# Reshaping a minibinder for a Bacillota AAA ATPase

Our target was an AAA ATPase from Bacillota.

Target sequence: MRYSIQGLTLEETADYCTSRLKIAGCMNEVFTPSALTAIHTITGGILRSINNIAIASLMYSTVRKMQVVDEETVYQANIETGI

Starting binder sequence: MKSAIEEILEKAKEIIKRTKGKDAELAVMFLIIKGYPEAIESEEDIKEFRRALKEVLKEVEDEEVRRRLEKRLDKFFEMVFEEYEEELEEVYNQ

Co-folded model of the target and the binder:
């Protein structure tokens, strides 16, 4: 059973992020599975929070010249942005 | 360099137009962040890219979405400037 009040499920969170990457033209893996799990854990599937953390994580990884966003990157970005 | 910037800006306009600005936030941010490393080689490039992006964002009809995008882009470029300065200090002090 899924309700928008409780936020997106893990699978829905992953699909949301992946679909936005495809719209942006990114065809390669950007978030590892563990990173997507971390995003869901931090946000509870709340869409606005998913956007905040996903963007912050990607900014952090890109500025640090990392190839992908892994679980550690998500937690580090969350700490540094306070989002 | 300039062609990469122009390509990114054109793609951003396409995303904003196709989504009518409603769902542009994450997709535009992903586009900019992933495209930045190949488009930007200097502080002047960052300033020009940032300026041009603000003009593109005026096409976002939803004012709240536009303001969130502007805020996120400002944060991104502040992080970019901070990292750039740290790299210069490491080179000169090493």
């Amino acid at each position: 059973m899924r309700y928008s009040i409780q936020g997106l499920t893990l699978e829905e969170t992953a699909d949301y992020c992946t679909s936005r990457l495809k719209i942006a033209g990114c065809m390669n893996e950007v978030f590892t599975p563990s990173a997507l799990t971390a995003i869901h854990t931090i946000t509870g599937g709340i869409l606005r929070s998913i956007n905040n953390i996903a963007i912050a994580s990607l900014m952090y990884s890109t500025v640090r010249k990392m190839q992908v966003v892994d679980e550690e990157t998500v937690y580090q970005a969350n700490i540094e942005t306070g989002i | 360099m300039k062609s990469a910037i122009e390509e990114i800006l054109e793609k951003a306009k396409e995303i904003i137009k196709r989504t009518k600005g409603k769902d542009a936030e994450l997709a535009v941010m992903f586009l900019i962040i992933k495209g930045y490393p190949e488009a930007i080689e200097s502080e002047e490039d960052i300033k020009e890219f940032r300026r041009a992006l603000k003009e593109v964002l005026k096409e976002v009809e939803d004012e709240e979405v536009r303001r969130r995008l502007e805020k996120r882009l400002d944060k991104f470029f502040e992080m970019v400037f901070e990292e750039y300065e740290e790299e210069l200090e490491e080179v000169y002090n090493q």

Every structure and every effect on binding described here came from a calculation, and none from an experiment.

## Step 1: R72->K

We began in the binder's fourth helix with R72->K, and computed binding went up. Like the arginine, the lysine hydrogen-bonded to target N52 and lay against N52 and I55, so its own contacts did not explain the gain. Binder E64, however, acquired a salt bridge to target R48, suggesting an indirect benefit. This design became the incumbent, our best so far.

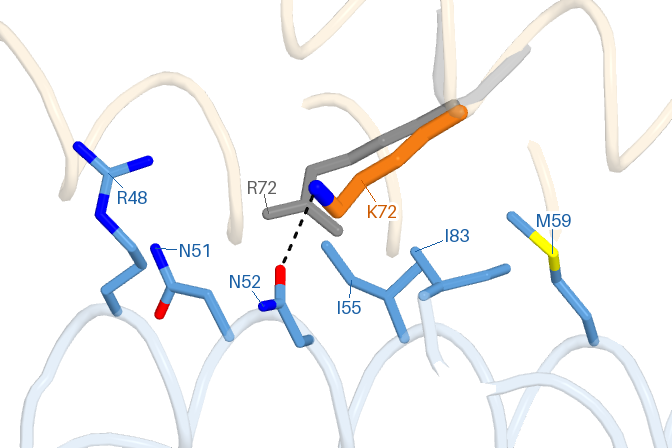
R72->K near target R48, N52 and I55, with the old side chain gray, the new one orange and target residues blue. These views use one predicted model apiece and draw its polar contacts as dashes; the text counts only contacts that most of the models share.

## Step 2: K11->V/K22->R/L26->H/K72->N

With K11->V/K22->R/L26->H/K72->N, computed binding fell sharply, and the incumbent stayed. The variant could not be placed reliably, leaving us only the old contacts. Binder L26, in helix 2, had nestled against target Y16, R20, N51 and I55. A polar histidine may have suited that spot poorly, but K72 was shortened too.

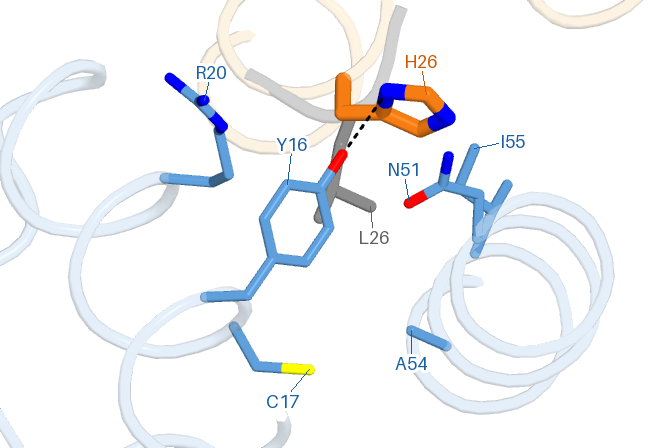
L26->H among target Y16, R20, N51 and I55.

## Step 3: K22->D/F30->Y/I33->V

Next came K22->D/F30->Y/I33->V, all in helix 2, which left computed binding about level and was not kept. Where K22 had lacked a steady partner, D22 formed a salt bridge with target R48. Y30 shifted toward target A24 and C26, and V33 kept the isoleucine's partners. Meanwhile binder D23 lost its salt bridge to target R20, so gains and losses may have cancelled.

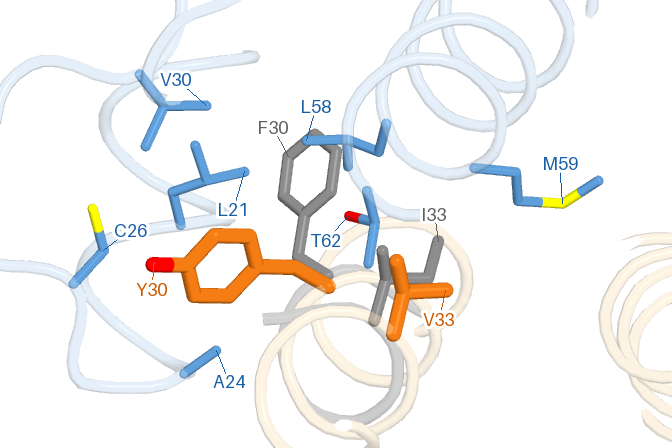
F30->Y/I33->V beside target L21, A24, C26, L58 and M59.

## Step 4: I15->V/L31->A/M79->L

The calculation strongly disfavored I15->V/L31->A/M79->L, and gave no trustworthy complex. In the incumbent, which we retained, I15 touched target I23, L31 touched target A24, and M79 reached target M59, Y60 and V63. Trimming or reshaping hydrophobic side chains on three helices at once plausibly loosened the fit.

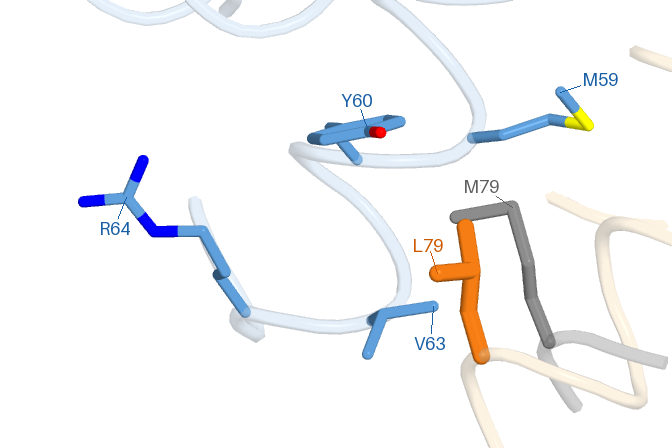
M79->L beside target M59, Y60 and V63.

## Step 5: E64->D/V80->M/E83->L

Back in helix 4, E64->D/V80->M/E83->L raised computed binding and became the incumbent. V80 had only grazed target V63, whereas the longer methionine settled against both T62 and V63. D64 preserved the salt bridge to target R48, and L83 merely brushed the V63 that E83 had leaned on. Methionine's reach was a tempting explanation, though it was never tested alone.

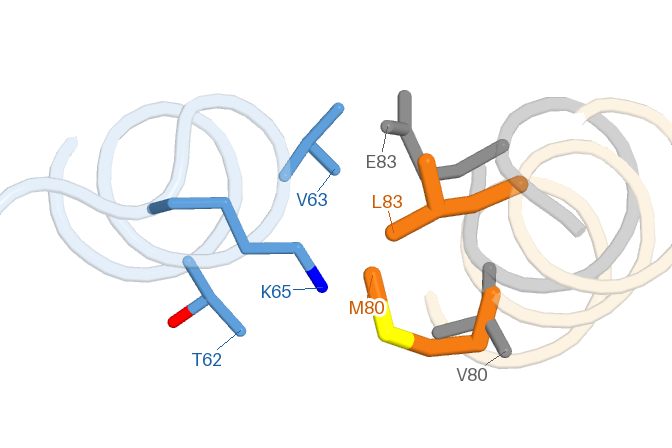
V80->M/E83->L facing target T62, V63 and K65.

## Step 6: R68->M

What about R68->M, in the same helix? Computed binding went down steeply, so the arginine stayed. It had rested against target R48 despite their shared positive charge, and methionine hardly reached that residue. Binder D64 also lost its salt bridge to R48, and binder K75 its contact with target I83. Apparently those interactions outweighed any relief from repulsion.

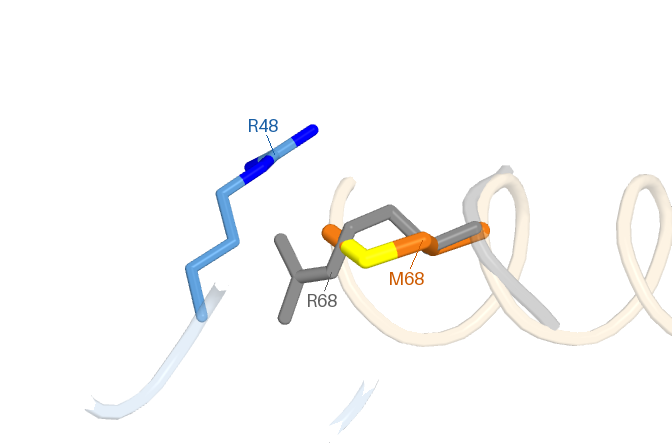
R68->M opposite target R48.

## Step 7: E25->L/F30->K/I33->F/Y92->D

The combination E25->L/F30->K/I33->F/Y92->D was heavily disfavored by the calculation and dropped. No dependable bound arrangement emerged. Binder F30 had sat among target R20, L21, F31, A54 and L58, a largely oily site where burying lysine would probably be costly. Leucine also could not reproduce the side-chain hydrogen bond from E25 to target N51.

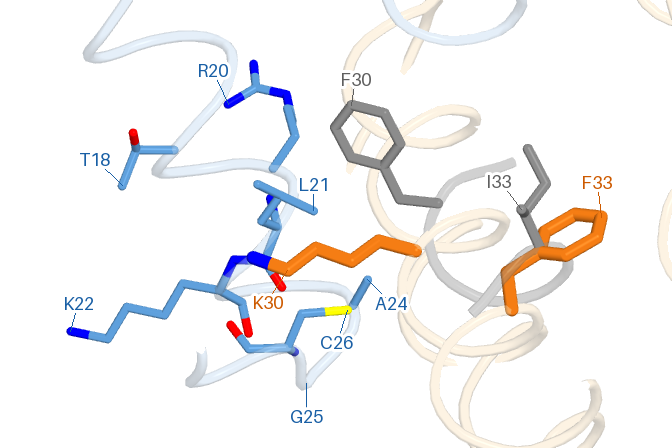
F30->K/I33->F laid onto the earlier design's pose, near target R20, L21, A24 and C26.

## Step 8: F30->Y

On its own, F30->Y made little difference to computed binding, and the incumbent kept phenylalanine. The hydroxyl-bearing ring still met target L21 and L58, but exchanged R20, F31 and A54 for A24, C26 and V30. Binder I15 and L26 found new contacts while D23 and E25 lost polar ones. The site seemed to accept either aromatic ring.

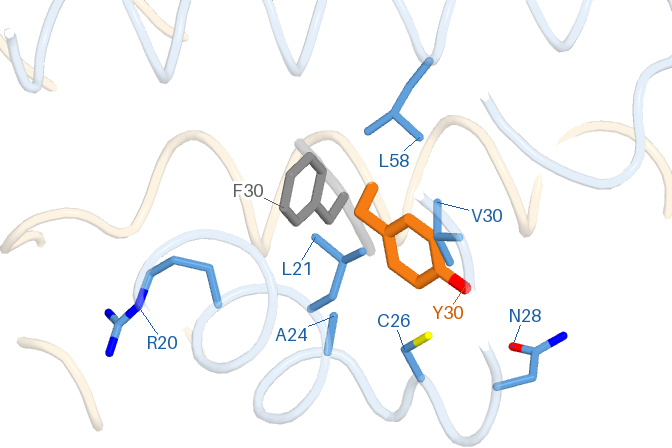
F30->Y among target L21, A24, C26, V30 and L58.

## Step 9: E43->L/K54->M/M80->A/Y92->L

Computed binding went down with E43->L/K54->M/M80->A/Y92->L, leaving the incumbent in place. Binder positions 43, 54 and 92 had no lasting contact with the target before or after. Alanine at 80, though, gave up methionine's hold on target T62 and V63, and neighboring binder M79 lost V63 as well. That again suggested, without proving, that reach mattered here.

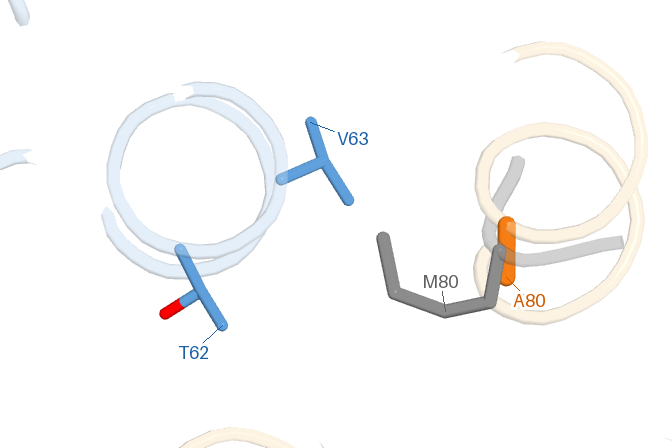
M80->A across from target T62 and V63.

## Step 10: K22->D/A27->M/I33->V/P37->K

Along helix 2, K22->D/A27->M/I33->V/P37->K was favored by the calculation, and all four replacements entered the incumbent. D22 again paired with target R48 and made a backbone hydrogen bond with N51. M27 added target A24 to alanine's partners, R20 and I23, while V33 stayed on target L58 and M59. Where P37 had no steady contact in the incumbent, K37 lay on target T62 and hydrogen-bonded to S61 and the backbone of M66.

Recall that D22 and V33 had brought no net gain in step 3. That hinted at M27 or K37, although the surrounding sequence differed.

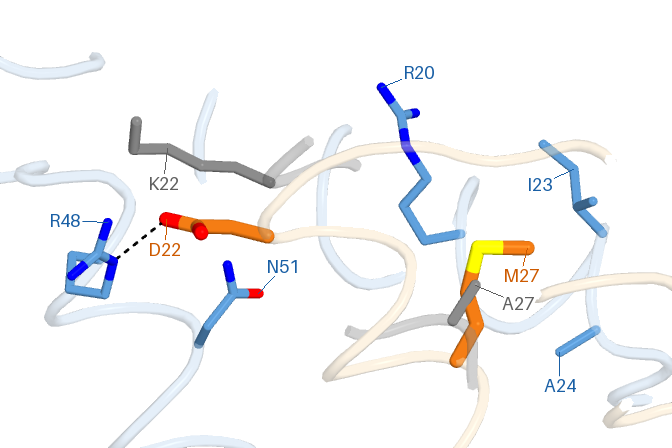
K22->D/A27->M near target R20, I23, A24, R48 and N51.

## Step 11: E87->D

Shortening a helix 4 acid with E87->D left computed binding essentially unchanged, so E87 remained. Both side chains formed a salt bridge with target K65, whose flexible lysine could presumably accommodate either length.

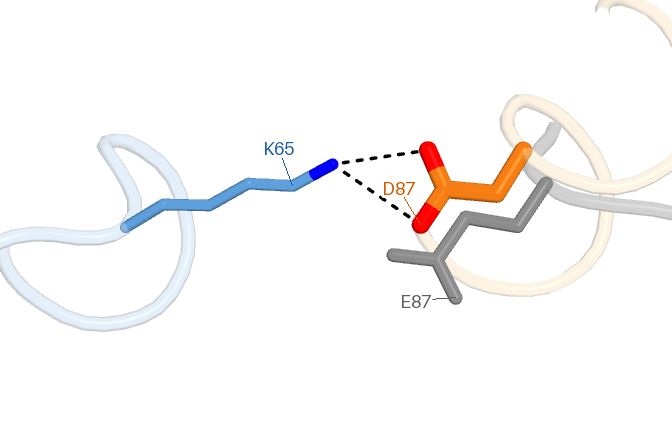
E87->D next to target K65.

## Step 12: M27->I/L31->S/F76->D/L83->F

After M27->I/L31->S/F76->D/L83->F, computed binding plunged, and the incumbent stood. The binder's placement became uncertain. F76 had covered target M59 and T62, a surface unlikely to welcome a charged aspartate, and branched isoleucine may have fitted target R20, I23 and A24 less well than M27. We could not separate the four effects.

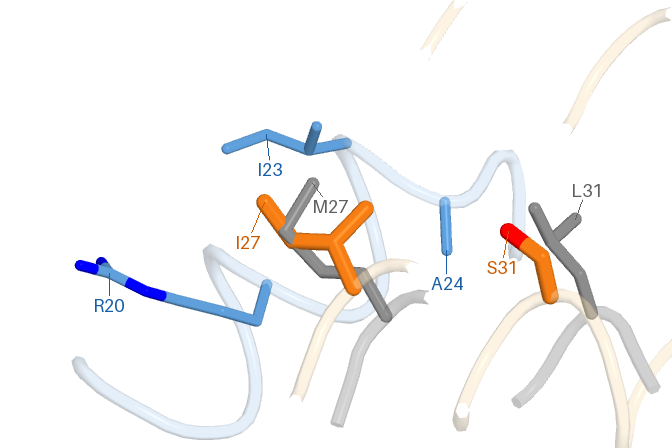
M27->I/L31->S beside target R20, I23 and A24.

## Step 13: G21->S/D22->S/F76->M

Then came G21->S/D22->S/F76->M, which the calculation strongly disfavored, so it was set aside. Binder position 21, in a loop, had no stable target partner either way. Serine at 22 surrendered the links to target R48 and N51, and methionine at 76 retained target M59 but lost T62. Either loss could have contributed.

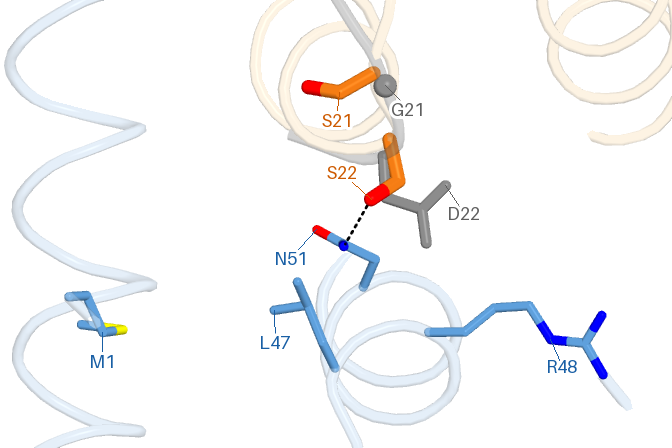
G21->S/D22->S near target L47, R48 and N51.

## Step 14: F76->T

The single replacement F76->T, in helix 4, sent computed binding far down and was discarded. Threonine still touched target M59 but no longer T62. The damage spread along the binder helix: K75, M80 and E87 lost target M59, T62 and K65, respectively. The large ring therefore seemed to help seat its neighbors as well.

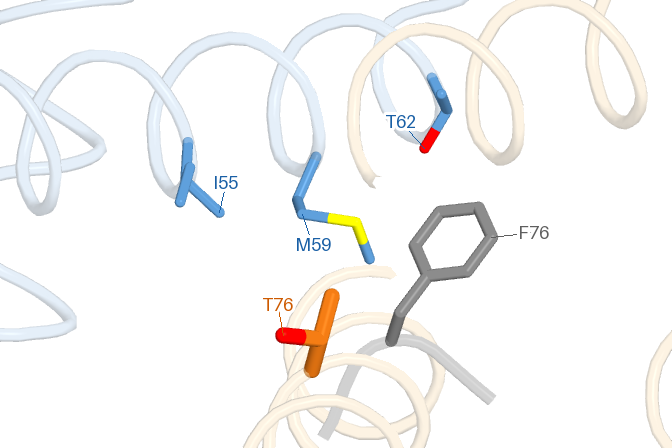
F76->T facing target I55, M59 and T62.

## Step 15: M27->W/V33->K/M79->K

For M27->W/V33->K/M79->K, the drop in computed binding was large, and the incumbent held. No convincing complex was predicted. Binder V33 and M79 had both leaned on target M59, with L58 and V63 alongside, so the lysines probably brought charge onto a hydrophobic patch. Tryptophan might also have crowded the site at target R20, I23 and A24.

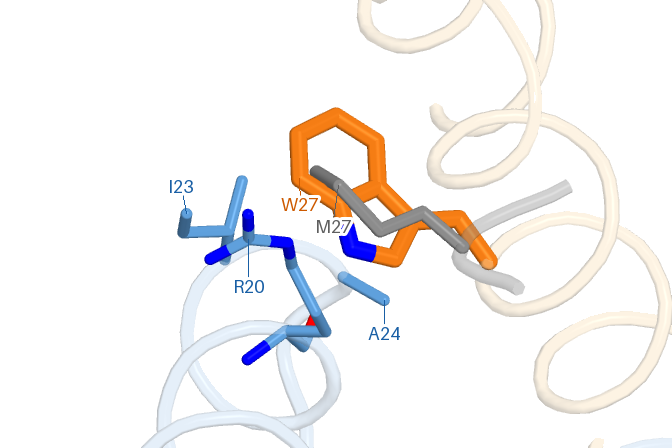
M27->W beside target R20, I23 and A24.

## Step 16: D23->S

The calculation was about indifferent to D23->S in helix 2, and we kept aspartate. Serine gave up the salt bridge to target R20, yet stayed against Y16 and R20 and added a backbone hydrogen bond with Y16. This salt bridge thus appeared replaceable.

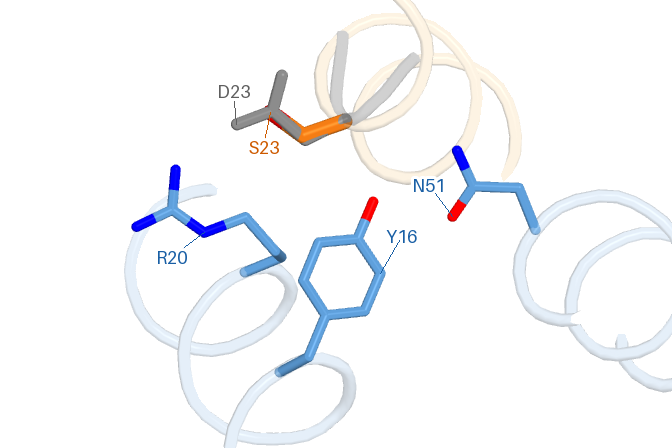
D23->S near target Y16, R20 and N51.

## Step 17: D23->W/K72->I/M79->I/M80->I

With D23->W/K72->I/M79->I/M80->I, computed binding went down, and the variant was not adopted. Tryptophan left target Y16 and R20 for L47, R48 and N51, perhaps displacing binder D22, whose salt bridge to R48 passed to binder E25. I72 lacked the hydrogen bond to target N52, I79 kept methionine's partners, and I80 lost target T62 and only skimmed V63. No single cause could be assigned.

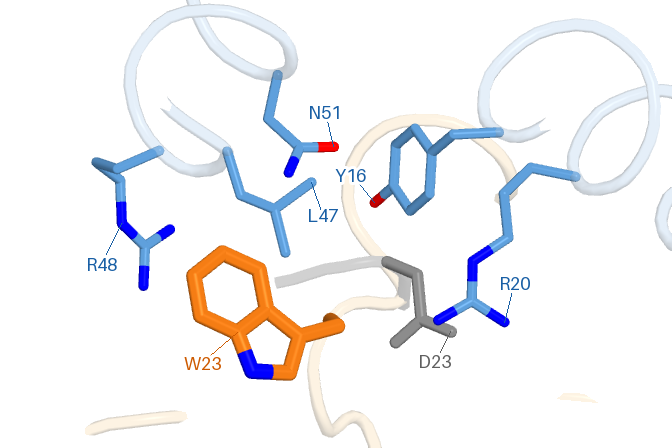
D23->W amid target Y16, R20, L47, R48 and N51.

## The resulting design and what the target wanted

The best design overall came from step 10. It carried K22->D/A27->M/I33->V/P37->K/E64->D/R72->K/V80->M/E83->L, its interface was predicted with confidence, and its computed binding stood far above the start.

Final binder sequence: MKSAIEEILEKAKEIIKRTKGDDAELMVMFLIVKGYKEAIESEEDIKEFRRALKEVLKEVEDEDVRRRLEKKLDKFFEMMFELYEEELEEVYNQ

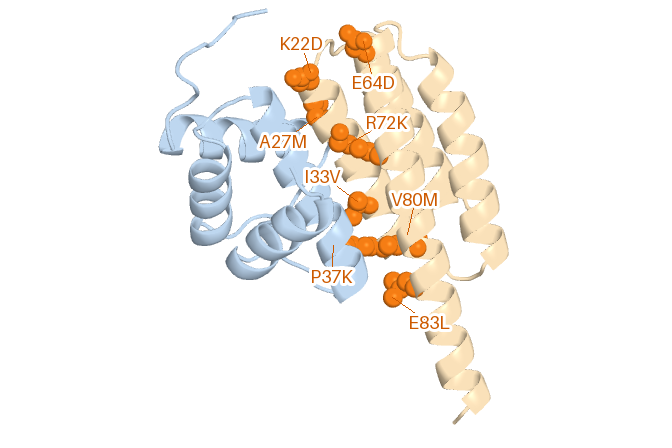
The final complex, with the target pale blue, the binder pale orange and side chains that differ from the start as orange spheres.

So what did the predictions favor? First, hydrophobic side chains on binder helices 2 and 4, covering target L21, I55, L58, M59 and V63. The clearest case was the large ring of F76. Position 30 accepted phenylalanine or tyrosine, and position 33 isoleucine or valine. Leucine at 26 and methionines at 27, 79 and 80 completed this surface, though their support came only from combined replacements.

Second, the favored designs had polar partners around that patch: D22 for target R48, K37 for target S61 and the M66 backbone, and lysine over arginine at 72 for target N52. Binder R68 was strongly preferred to methionine despite its like-charged neighbor. Position 23 tolerated aspartate or serine, and position 87 either acid.

Finally, the predictions argued against shrinking F76 and, less directly, against shortening M80, removing the acid at 22, or putting charges at binder positions 30, 33, 76 and 79, which faced the target's hydrophobic surface.